Client: My target is an SH3 domain-containing protein from Betaproteobacteria. How does the starting design sit on it?

Target: MKAIVTQAWQATYADPIELNMGDELTLGRRDSEYPGWVWAACVRTGKSGWVPETLVQMKDELPVARRAYSGRELNVQPGDVITVIDTLFGWHWAQLKSGVVGWLPANHVAAWPAMRMRAERRSDAEDDEALAGQLQRLTRFASSGQANRGNELRA

Starting binder: SKLLKNFIRNVSSTLVDEFKARLRRRRRRRRRRRSSSSSSSEELEEIEEFVEENLEEFYEILLEITGNKSSISFDEFKEKVIEEIEEELEEEQ

Structure prediction before any mutation:
Amino acid sequence: MKAIVTQAWQATYADPIELNMGDELTLGRRDSEYPGWVWAACVRTGKSGWVPETLVQMKDELPVARRAYSGRELNVQPGDVITVIDTLFGWHWAQLKSGVVGWLPANHVAAWPAMRMRAERRSDAEDDEALAGQLQRLTRFASSGQANRGNELRA
Amino acid sequence: SKLLKNFIRNVSSTLVDEFKARLRRRRRRRRRRRSSSSSSSEELEEIEEFVEENLEEFYEILLEITGNKSSISFDEFKEKVIEEIEEELEEEQ
């Protein structure tokens, strides 16, 4: 899904948390502004950042990352067009035209209009429906295998 | 402005990409395109109609980004978008 930036964002942290599956975490406070995000420190690297609570798995009473994750945030200005890959707890995981991927607040973008020519016949609608179904299956597969979410919630 | 130029380019690319995708789907359904009867002027008219049907929402986004202080009218915006589309299509020939 494409979106366009309506309000600027600058990355909050110069050295975002980066996690591998199974990395042990030290948990901190929860963000009151964006429910669903928790402050975490990676024991392996010493880096800290906001992570989605759904990333945290308890293994033998120790919190660990259940999958790889990056806390990288995007730097954007109004008018930038981005590709939204996923959305979690009020934040988008998105890609810039440069190829850089990271988090930004979902309320800092507007949906970029998707076009369908209304004058086309039933046949075009049938093709559009088949394509949408195919893309949906591919999108679900990719998301279930790559549910990496960056850090955005901060105090 | 640089914001306006970039916005128009993004809109134009979006509309061109979607219009081309529709043409490819139509060619696949039809066994043979009537190439003589599908002239450049017919395609241009289809593009202009497609633009007119879809452009208002983009103009509303431009107004939002500029804080409701549009530097160009909707008609000027449409003209610039069509001009950019025509340039993009010419480069592909």
């Amino acid at each position: 899904m494409k979106a366009i930036v309506t309000q600027a964002w600058q990355a909050t942290y110069a050295d975002p948390i980066e996690l591998n599956m199974g990395d042990e975490l030290t948990l901190g406070r929860r963000d009151s502004e964006y429910p669903g995000w928790v402050w975490a420190a990676c024991v392996r690297t010493g880096k800290s950042g906001w992570v989605p609570e759904t990333l945290v798995q308890m293994k033998d009473e120790l919190p660990v990352a259940r999958r790889a994750y990056s806390g990288r945030e995007l730097n954007v200005q109004p008018g930038d067009v981005i590709t939204v890959i996923d959305t979690l707890f009020g934040w988008h995981w998105a890609q810039l035209k440069s190829g850089v991927v990271g988090w930004l607040p979902a309320n800092h973008v507007a949906a970029w209009p998707a076009m369908r020519m209304r004058a086309e016949r039933r046949s075009d609608a049938e093709d559009d429906e088949a394509l949408a179904g195919q893309l949906q299956r591919l999108t679900r597969f990719a998301s279930s295998g790559q549910a990496n979410r960056g850090n955005e919630l901060r105090a | 402005s640089k914001l306006l130029k970039n916005f128009i380019r993004n809109v134009s690319s979006t509309l061109v990409d979607e219009f081309k995708a529709r043409l490819r789907r139509r060619r696949r359904r039809r066994r043979r395109r009537r190439s003589s009867s599908s002239s450049s002027s017919e395609e241009l008219e289809e593009i202009e109609e497609f633009v007119e049907e879809n452009l208002e929402e983009f103009y509303e986004i431009l107004l939002e980004i500029t804080g409701n202080k549009s530097s160009i009218s909707f008609d000027e915006f449409k003209e610039k978008v069509i001009e950019e589309i025509e340039e993009e299509l010419e480069e592909e020939q």

Consultant: Every structure and outcome here is a computed forecast, with no laboratory measurement behind it. Two binder helices form the interface. The first lays Phe7, Val11 and Thr14 against the target's Trp112, and Leu15 against its Met115. The second brings Phe58 and Ile61 to the target's Pro113. Binder arginines pair with acidic target residues farther along.

Client: Does changing the binder's Val81 to Leu leave binding unchanged?

Consultant: No, predicted binding rises sharply, making this the current lead. Neither side chain, in the third helix, holds a target contact, so the effect is presumably indirect. The binder resettles, with Asn6 hydrogen-bonding to the target's Pro78 backbone and Thr14 meeting its Lys2.

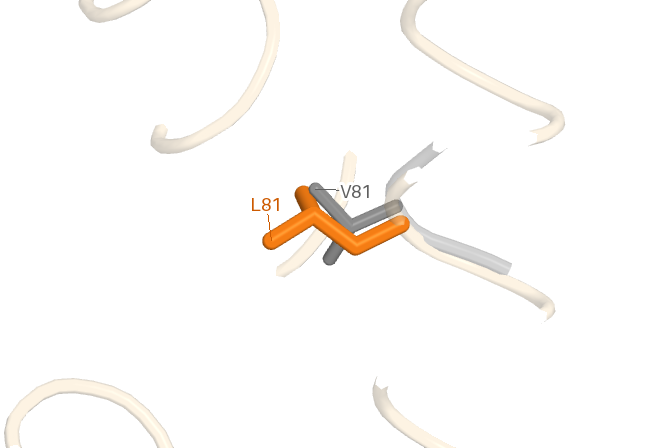
Binder Val81 to Leu, with no target residue near enough to draw; close-ups show old side chains gray, new ones orange and target residues blue. In every panel, a dashed line is a polar contact in that particular model; a bond that most other predictions lack is treated as absent in the text.

Client: Is the variant with Arg22 to Trp, Glu46 to Leu and Asn68 to Gly a poorer binder than the current lead?

Consultant: No, it is predicted to be better, and all three changes carry forward. Arg22 hydrogen-bonded to the target's Met115 backbone; Trp22 bonds to its Arg116 backbone and lies against Met117, a plausible partner for a ring. Positions 46 and 68 stay off the target, but the credit cannot be divided.

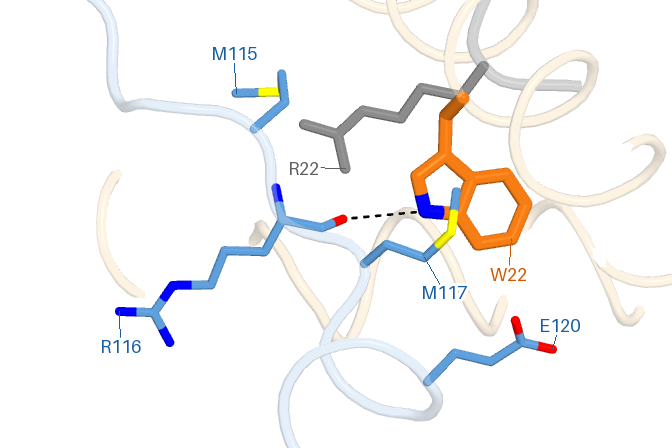
Arg22 to Trp, with target Met115, Arg116, Met117 and Glu120.

Client: Do Glu57 to Asp and Phe58 to Trp make it a weaker binder?

Consultant: Yes, weaker in the prediction. Asp57 loses the salt bridge to the target's Arg116. Trp58 keeps the target's Ile4, Trp112 and Pro113 but loses Met115, as does the binder's Leu15. The larger ring may disturb this hydrophobic cluster.

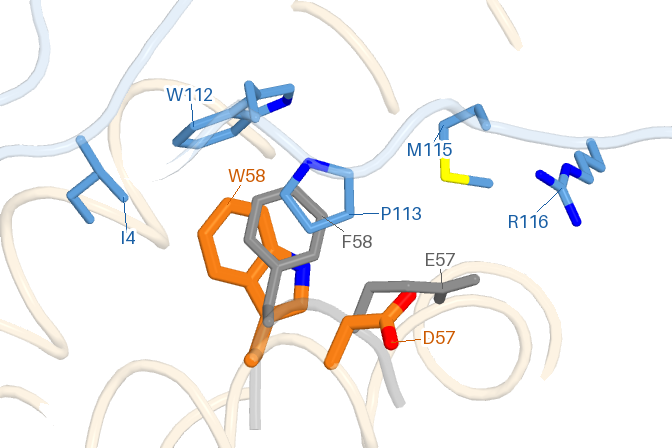
Phe58 to Trp and Glu57 to Asp, with target Ile4, Trp112, Pro113, Met115 and Arg116.

Client: Do Leu15 to Tyr and Ile65 to Trp leave binding unchanged?

Consultant: No, expected binding falls steeply, and the binder has no reliable placement. Leu15 rested on the target's Trp112 and Met115, and Ile65 on its Thr6 and Pro78. Either site may lack room for an aromatic ring.

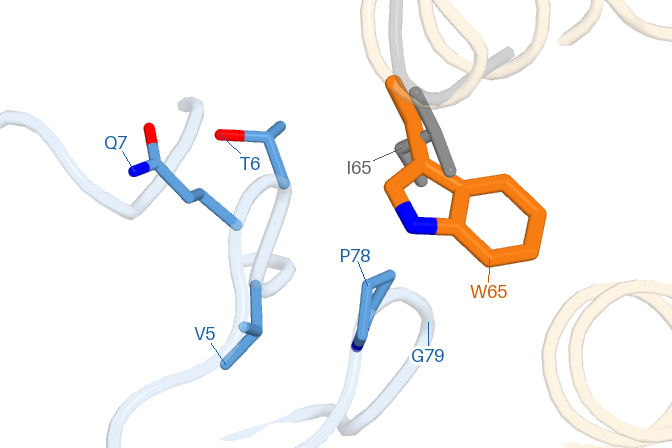
Ile65 to Trp, overlaid on the earlier pose, near target Thr6 and Pro78.

Client: With Glu53 to Asp, Phe58 to Leu and Ile61 to Leu, is it poorer than the current lead?

Consultant: Yes, it is modelled as poorer. Asp53 stays with the target's Arg118 but loses the salt bridge. Leu58 retains only Trp112, and Leu61 trades the target's Ala110 for Trp112. Reshaping neighboring hydrophobic residues together may loosen the fit.

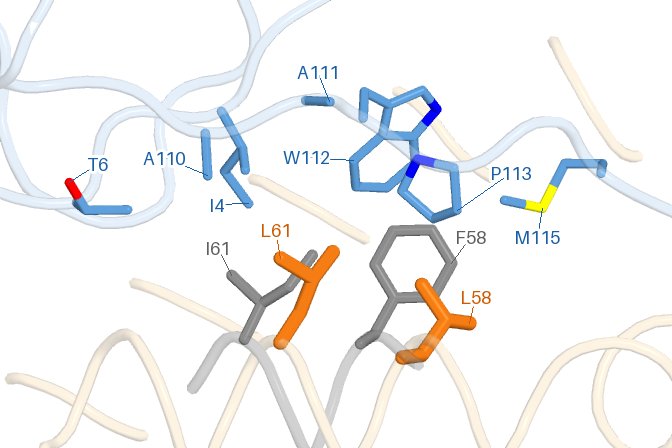
Ile61 to Leu and Phe58 to Leu, with target Ile4, Ala110, Trp112 and Pro113.

Client: Does Glu53 to Asp alone weaken binding?

Consultant: No, predicted binding is about the same, and the current lead stays. The shorter acid keeps both the salt bridge and the backbone hydrogen bond to the target's Arg118. That points toward positions 58 and 61 in the previous step.

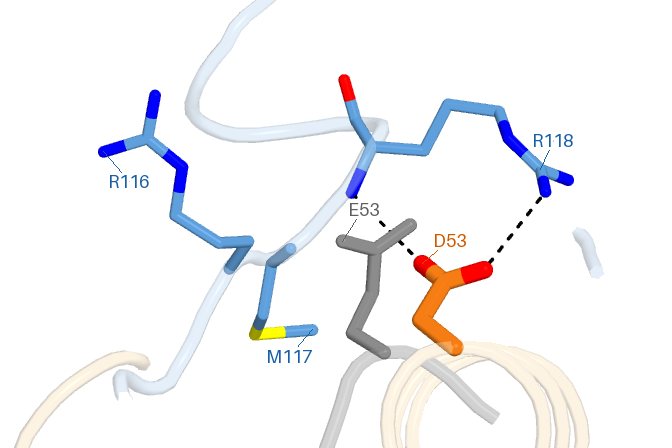
Glu53 to Asp, with target Arg116, Met117 and Arg118.

Client: Do Asn6 to Ser and Thr14 to Tyr leave binding unchanged?

Consultant: No, computed binding drops a long way. Ser6 gives up hydrogen bonds to the target's Pro78 backbone and Asp80. Tyr14 keeps Trp112 but leaves the target's Lys2, Val81 and Lys97 for Pro113 and Met115. Short reach at 6 or bulk at 14 could be responsible.

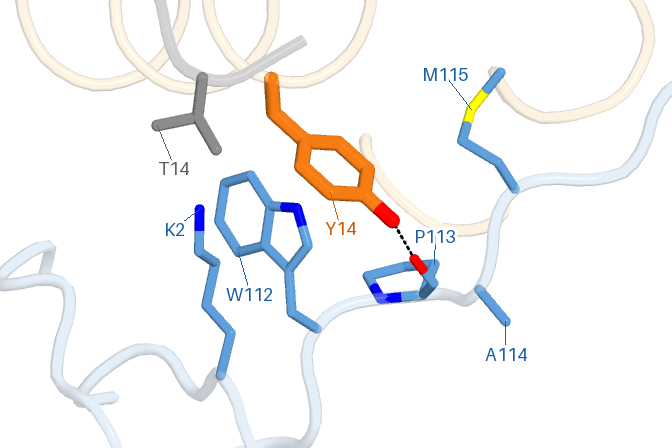
Thr14 to Tyr, with target Lys2, Trp112, Pro113 and Met115.

Client: Is the Ile82 to Leu variant poorer than the current lead?

Consultant: No, it is predicted to be equivalent, and is not kept. Neither version of this third-helix residue engages the target, and contacts elsewhere rearrange without evident benefit.

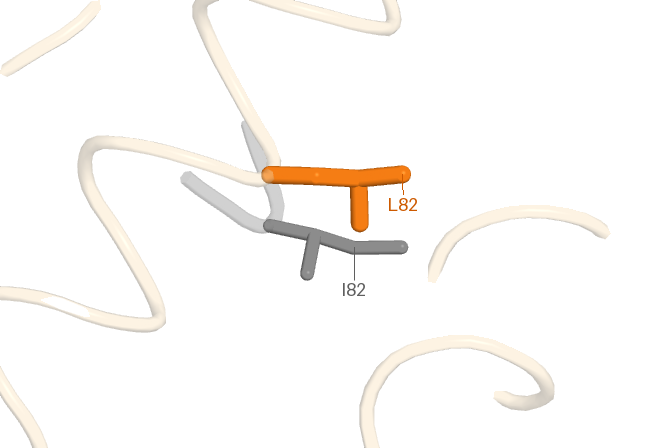
Ile82 to Leu, with no target residue near enough to draw.

Client: Do Leu15 to Glu and Phe58 to Met make it weaker?

Consultant: Yes, much weaker by prediction. Both positions lose the target's Met115, and the binder's Glu18 loses its hydrogen bond to Trp112. A charge in this greasy patch is probably costly, though losing the ring at 58 may contribute.

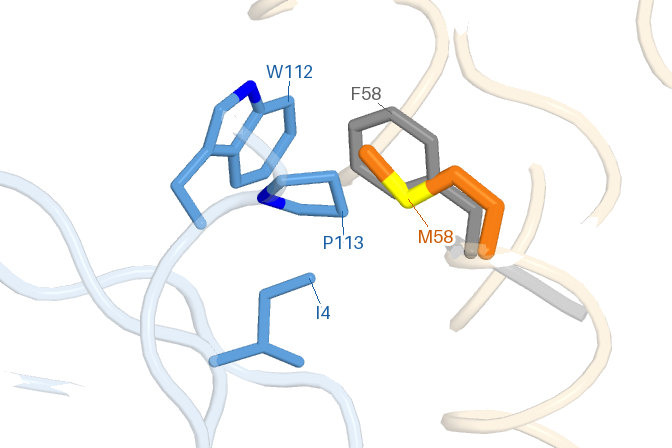
Phe58 to Met, with target Ile4, Trp112 and Pro113.

Client: Do Phe7 to Asn, Arg33 to Asn and Asn54 to Trp leave binding unchanged?

Consultant: No, modelled binding falls heavily, with no trustworthy arrangement of the complex. Phe7 covered the target's Ile4 and Gly79, while Asn54 touched Met115 and hydrogen-bonded to the Arg116 backbone. Lost hydrophobic cover or crowding could explain it; Arg33, in a loop, had no lasting partner.

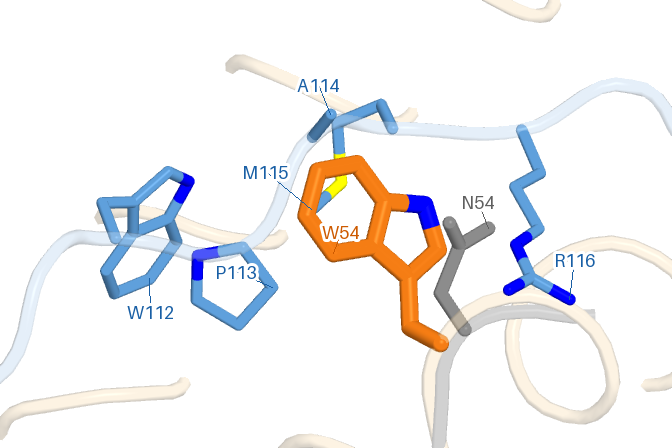
Asn54 to Trp, overlaid on the earlier pose, near target Met115 and Arg116.

Client: Is the variant with Phe58 to Trp and Glu64 to Met poorer than the current lead?

Consultant: Yes, it is predicted to be far poorer. Trp58 loses the target's Ile4 and Met115, and Met64 only grazes Thr6, where Glu64 rested. Both variants with Trp58 fare badly, suggesting excess bulk, though neither isolates it.

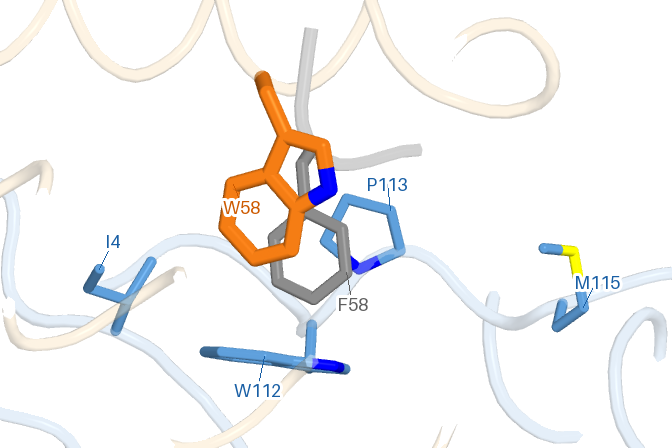
Phe58 to Trp, with target Ile4, Trp112, Pro113 and Met115.

Client: Do Thr14 to Ile and Glu64 to Asp weaken it?

Consultant: No, expected binding holds about level, so the current lead stands. Ile14, branched like threonine, keeps the target's Lys2, Val81 and Trp112 without the Lys97 hydrogen bond, so shape may matter more than the hydroxyl. Asp64 scarcely reaches the target's Thr6.

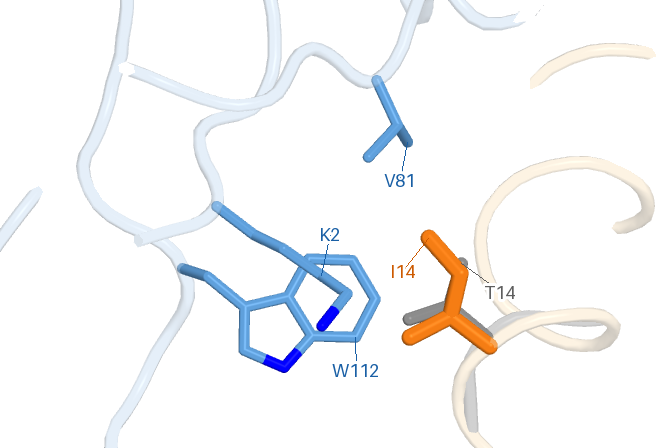
Thr14 to Ile, with target Lys2, Val81 and Trp112.

Client: Do Glu18 to Asp, Glu57 to Asp and Ile65 to Val leave binding unchanged?

Consultant: Yes, essentially unchanged in the prediction, and none is adopted. Each shorter side chain keeps its target partners: Trp112 and Met115 for Asp18, Pro113 and Arg116 for Asp57, Thr6 and Pro78 for Val65. Asp18 adds a salt bridge to the target's Lys2.

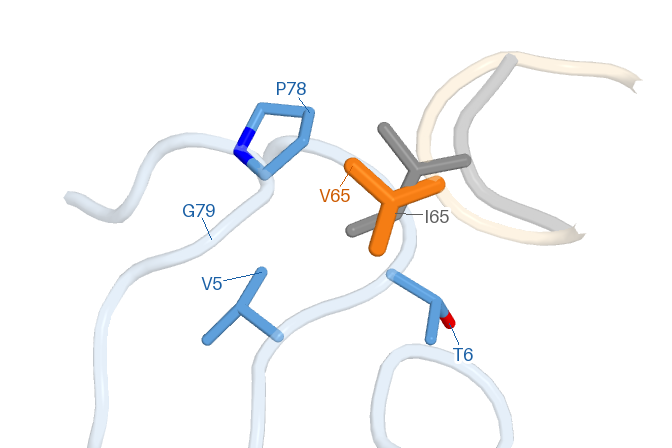
Ile65 to Val, with target Val5, Thr6, Pro78 and Gly79.

Client: Is the Glu53 to Met variant poorer than the current lead?

Consultant: No, it is computed to be equivalent, and is not retained. Met53 abandons the target's Arg118 and leans on Arg116 instead, so that salt bridge appears dispensable.

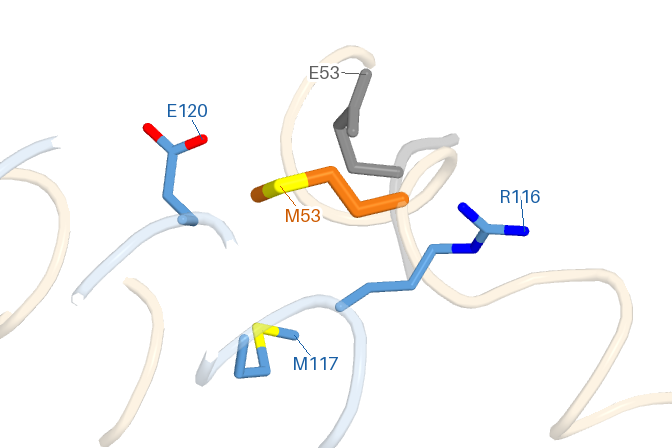
Glu53 to Met, with target Arg116, Met117 and Glu120.

Client: Do Thr14 to Leu and Leu15 to Thr make it weaker?

Consultant: Yes, predicted binding is much weaker, and no dependable pose emerges. Both original residues touched the target's Trp112. Leucine branches differently from threonine, while Thr15 is smaller and more polar than what it replaces; either could spoil the fit.

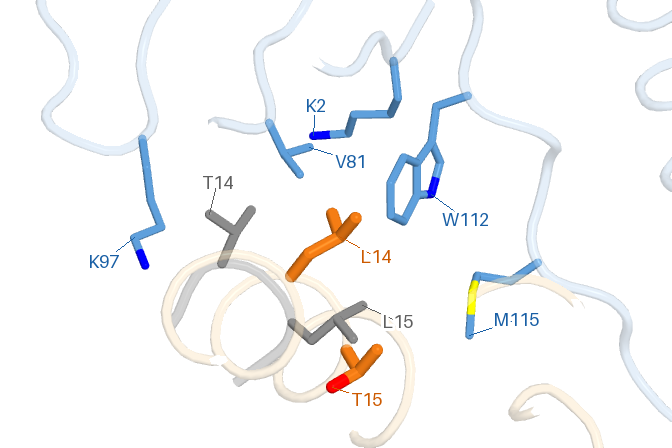
Thr14 to Leu and Leu15 to Thr, with target Lys2, Val81, Lys97, Trp112 and Met115.

Client: Do Leu4 to Ile and Asn6 to His leave binding unchanged?

Consultant: No, predicted binding goes up, and this becomes the current lead. His6 keeps the hydrogen bond to the target's Asp80 and trades the one to Pro78 for contact with Gln77 and Gly79. Its ring may suit that loop, although the change at binder position 4, away from the target, could also contribute.

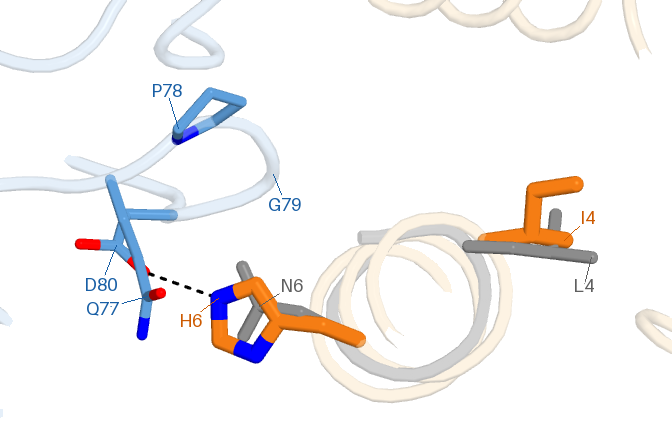
Asn6 to His and Leu4 to Ile, with target Gln77, Pro78, Gly79 and Asp80.

Client: With His6 to Ser, Trp22 to Phe and Arg34 to Ser, is it poorer than the current lead?

Consultant: Yes, it is modelled as poorer. Ser6 loses hold of the target's Asp80 loop, and Phe22 leaves Met117, merely brushing Glu120. Both may be too small; position 34 stays clear of the target either way.

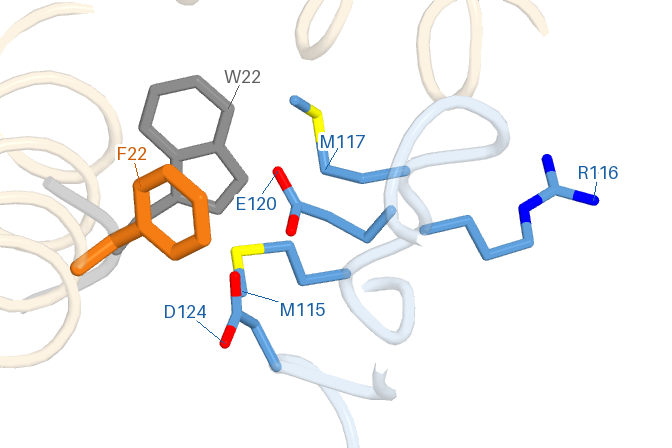
Trp22 to Phe, with target Met115, Arg116, Met117, Glu120 and Asp124.

Client: Do Asn10 to Ser, Arg32 to Gln and Phe58 to Leu weaken it?

Consultant: No, predicted binding is about the same, so none is kept. Leu58 loses the target's Ile4 and Met115, while Ser10 adds hydrogen bonds to its Gly79 and Val81 backbone, possibly compensating. Position 32 remains out of contact. Phenylalanine at 58 is therefore not indispensable.

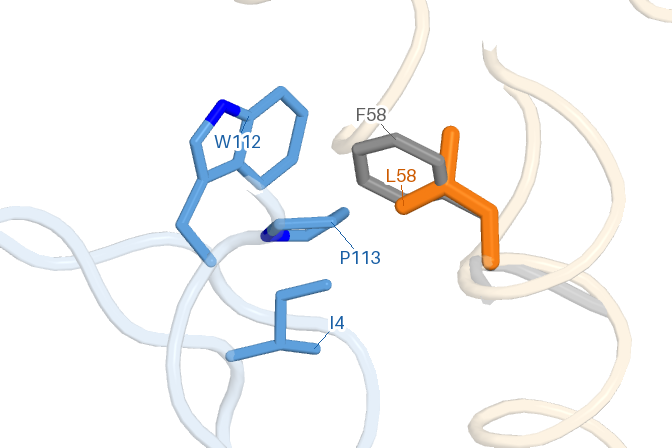
Phe58 to Leu, with target Ile4, Trp112 and Pro113.

Client: Which design comes out best overall?

Consultant: The one combining Val81 to Leu, Arg22 to Trp, Glu46 to Leu, Asn68 to Gly, Leu4 to Ile and Asn6 to His. It is predicted to bind far better than the start, with a confidently modelled interface.

Final binder: SKLIKHFIRNVSSTLVDEFKAWLRRRRRRRRRRRSSSSSSSEELELIEEFVEENLEEFYEILLEITGGKSSISFDEFKEKLIEEIEEELEEEQ

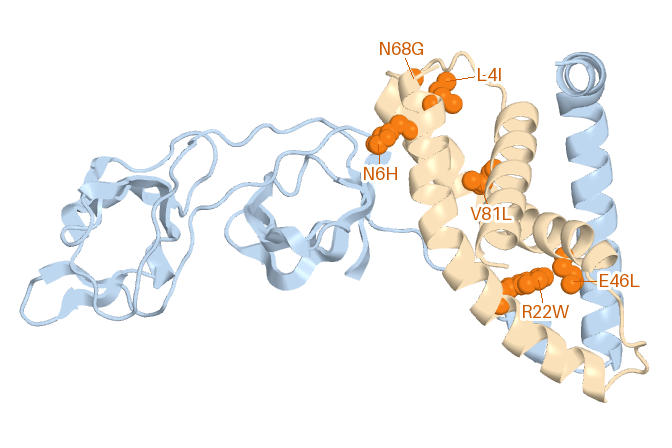
The final complex, target pale blue and binder pale orange, with side chains that differ from the start as orange spheres.

Client: What does this target want from a binder?

Consultant: The predictions favor close hydrophobic cover of the target's Ile4, Trp112, Pro113 and Met115, supplied by the binder's Phe7, Val11, Leu15, Phe58 and Ile61. Around that, they favor a compact, branched threonine or isoleucine at binder position 14, Asn54 against the target's Arg116 backbone, His6 by its Asp80, Trp22 on its Met117, and isoleucine or valine at 65. Leucine at binder position 81 helps without touching the target, while 53 is forgiving and the acids at 18, 57 and 64 can be shortened.

They disfavor variants with serine at 6, asparagine at 7, tyrosine or leucine at 14, a polar or aromatic residue at 15, or tryptophan at 54, 58 or 65. Each of those comes alongside other changes, so treat them as likely hazards rather than isolated effects.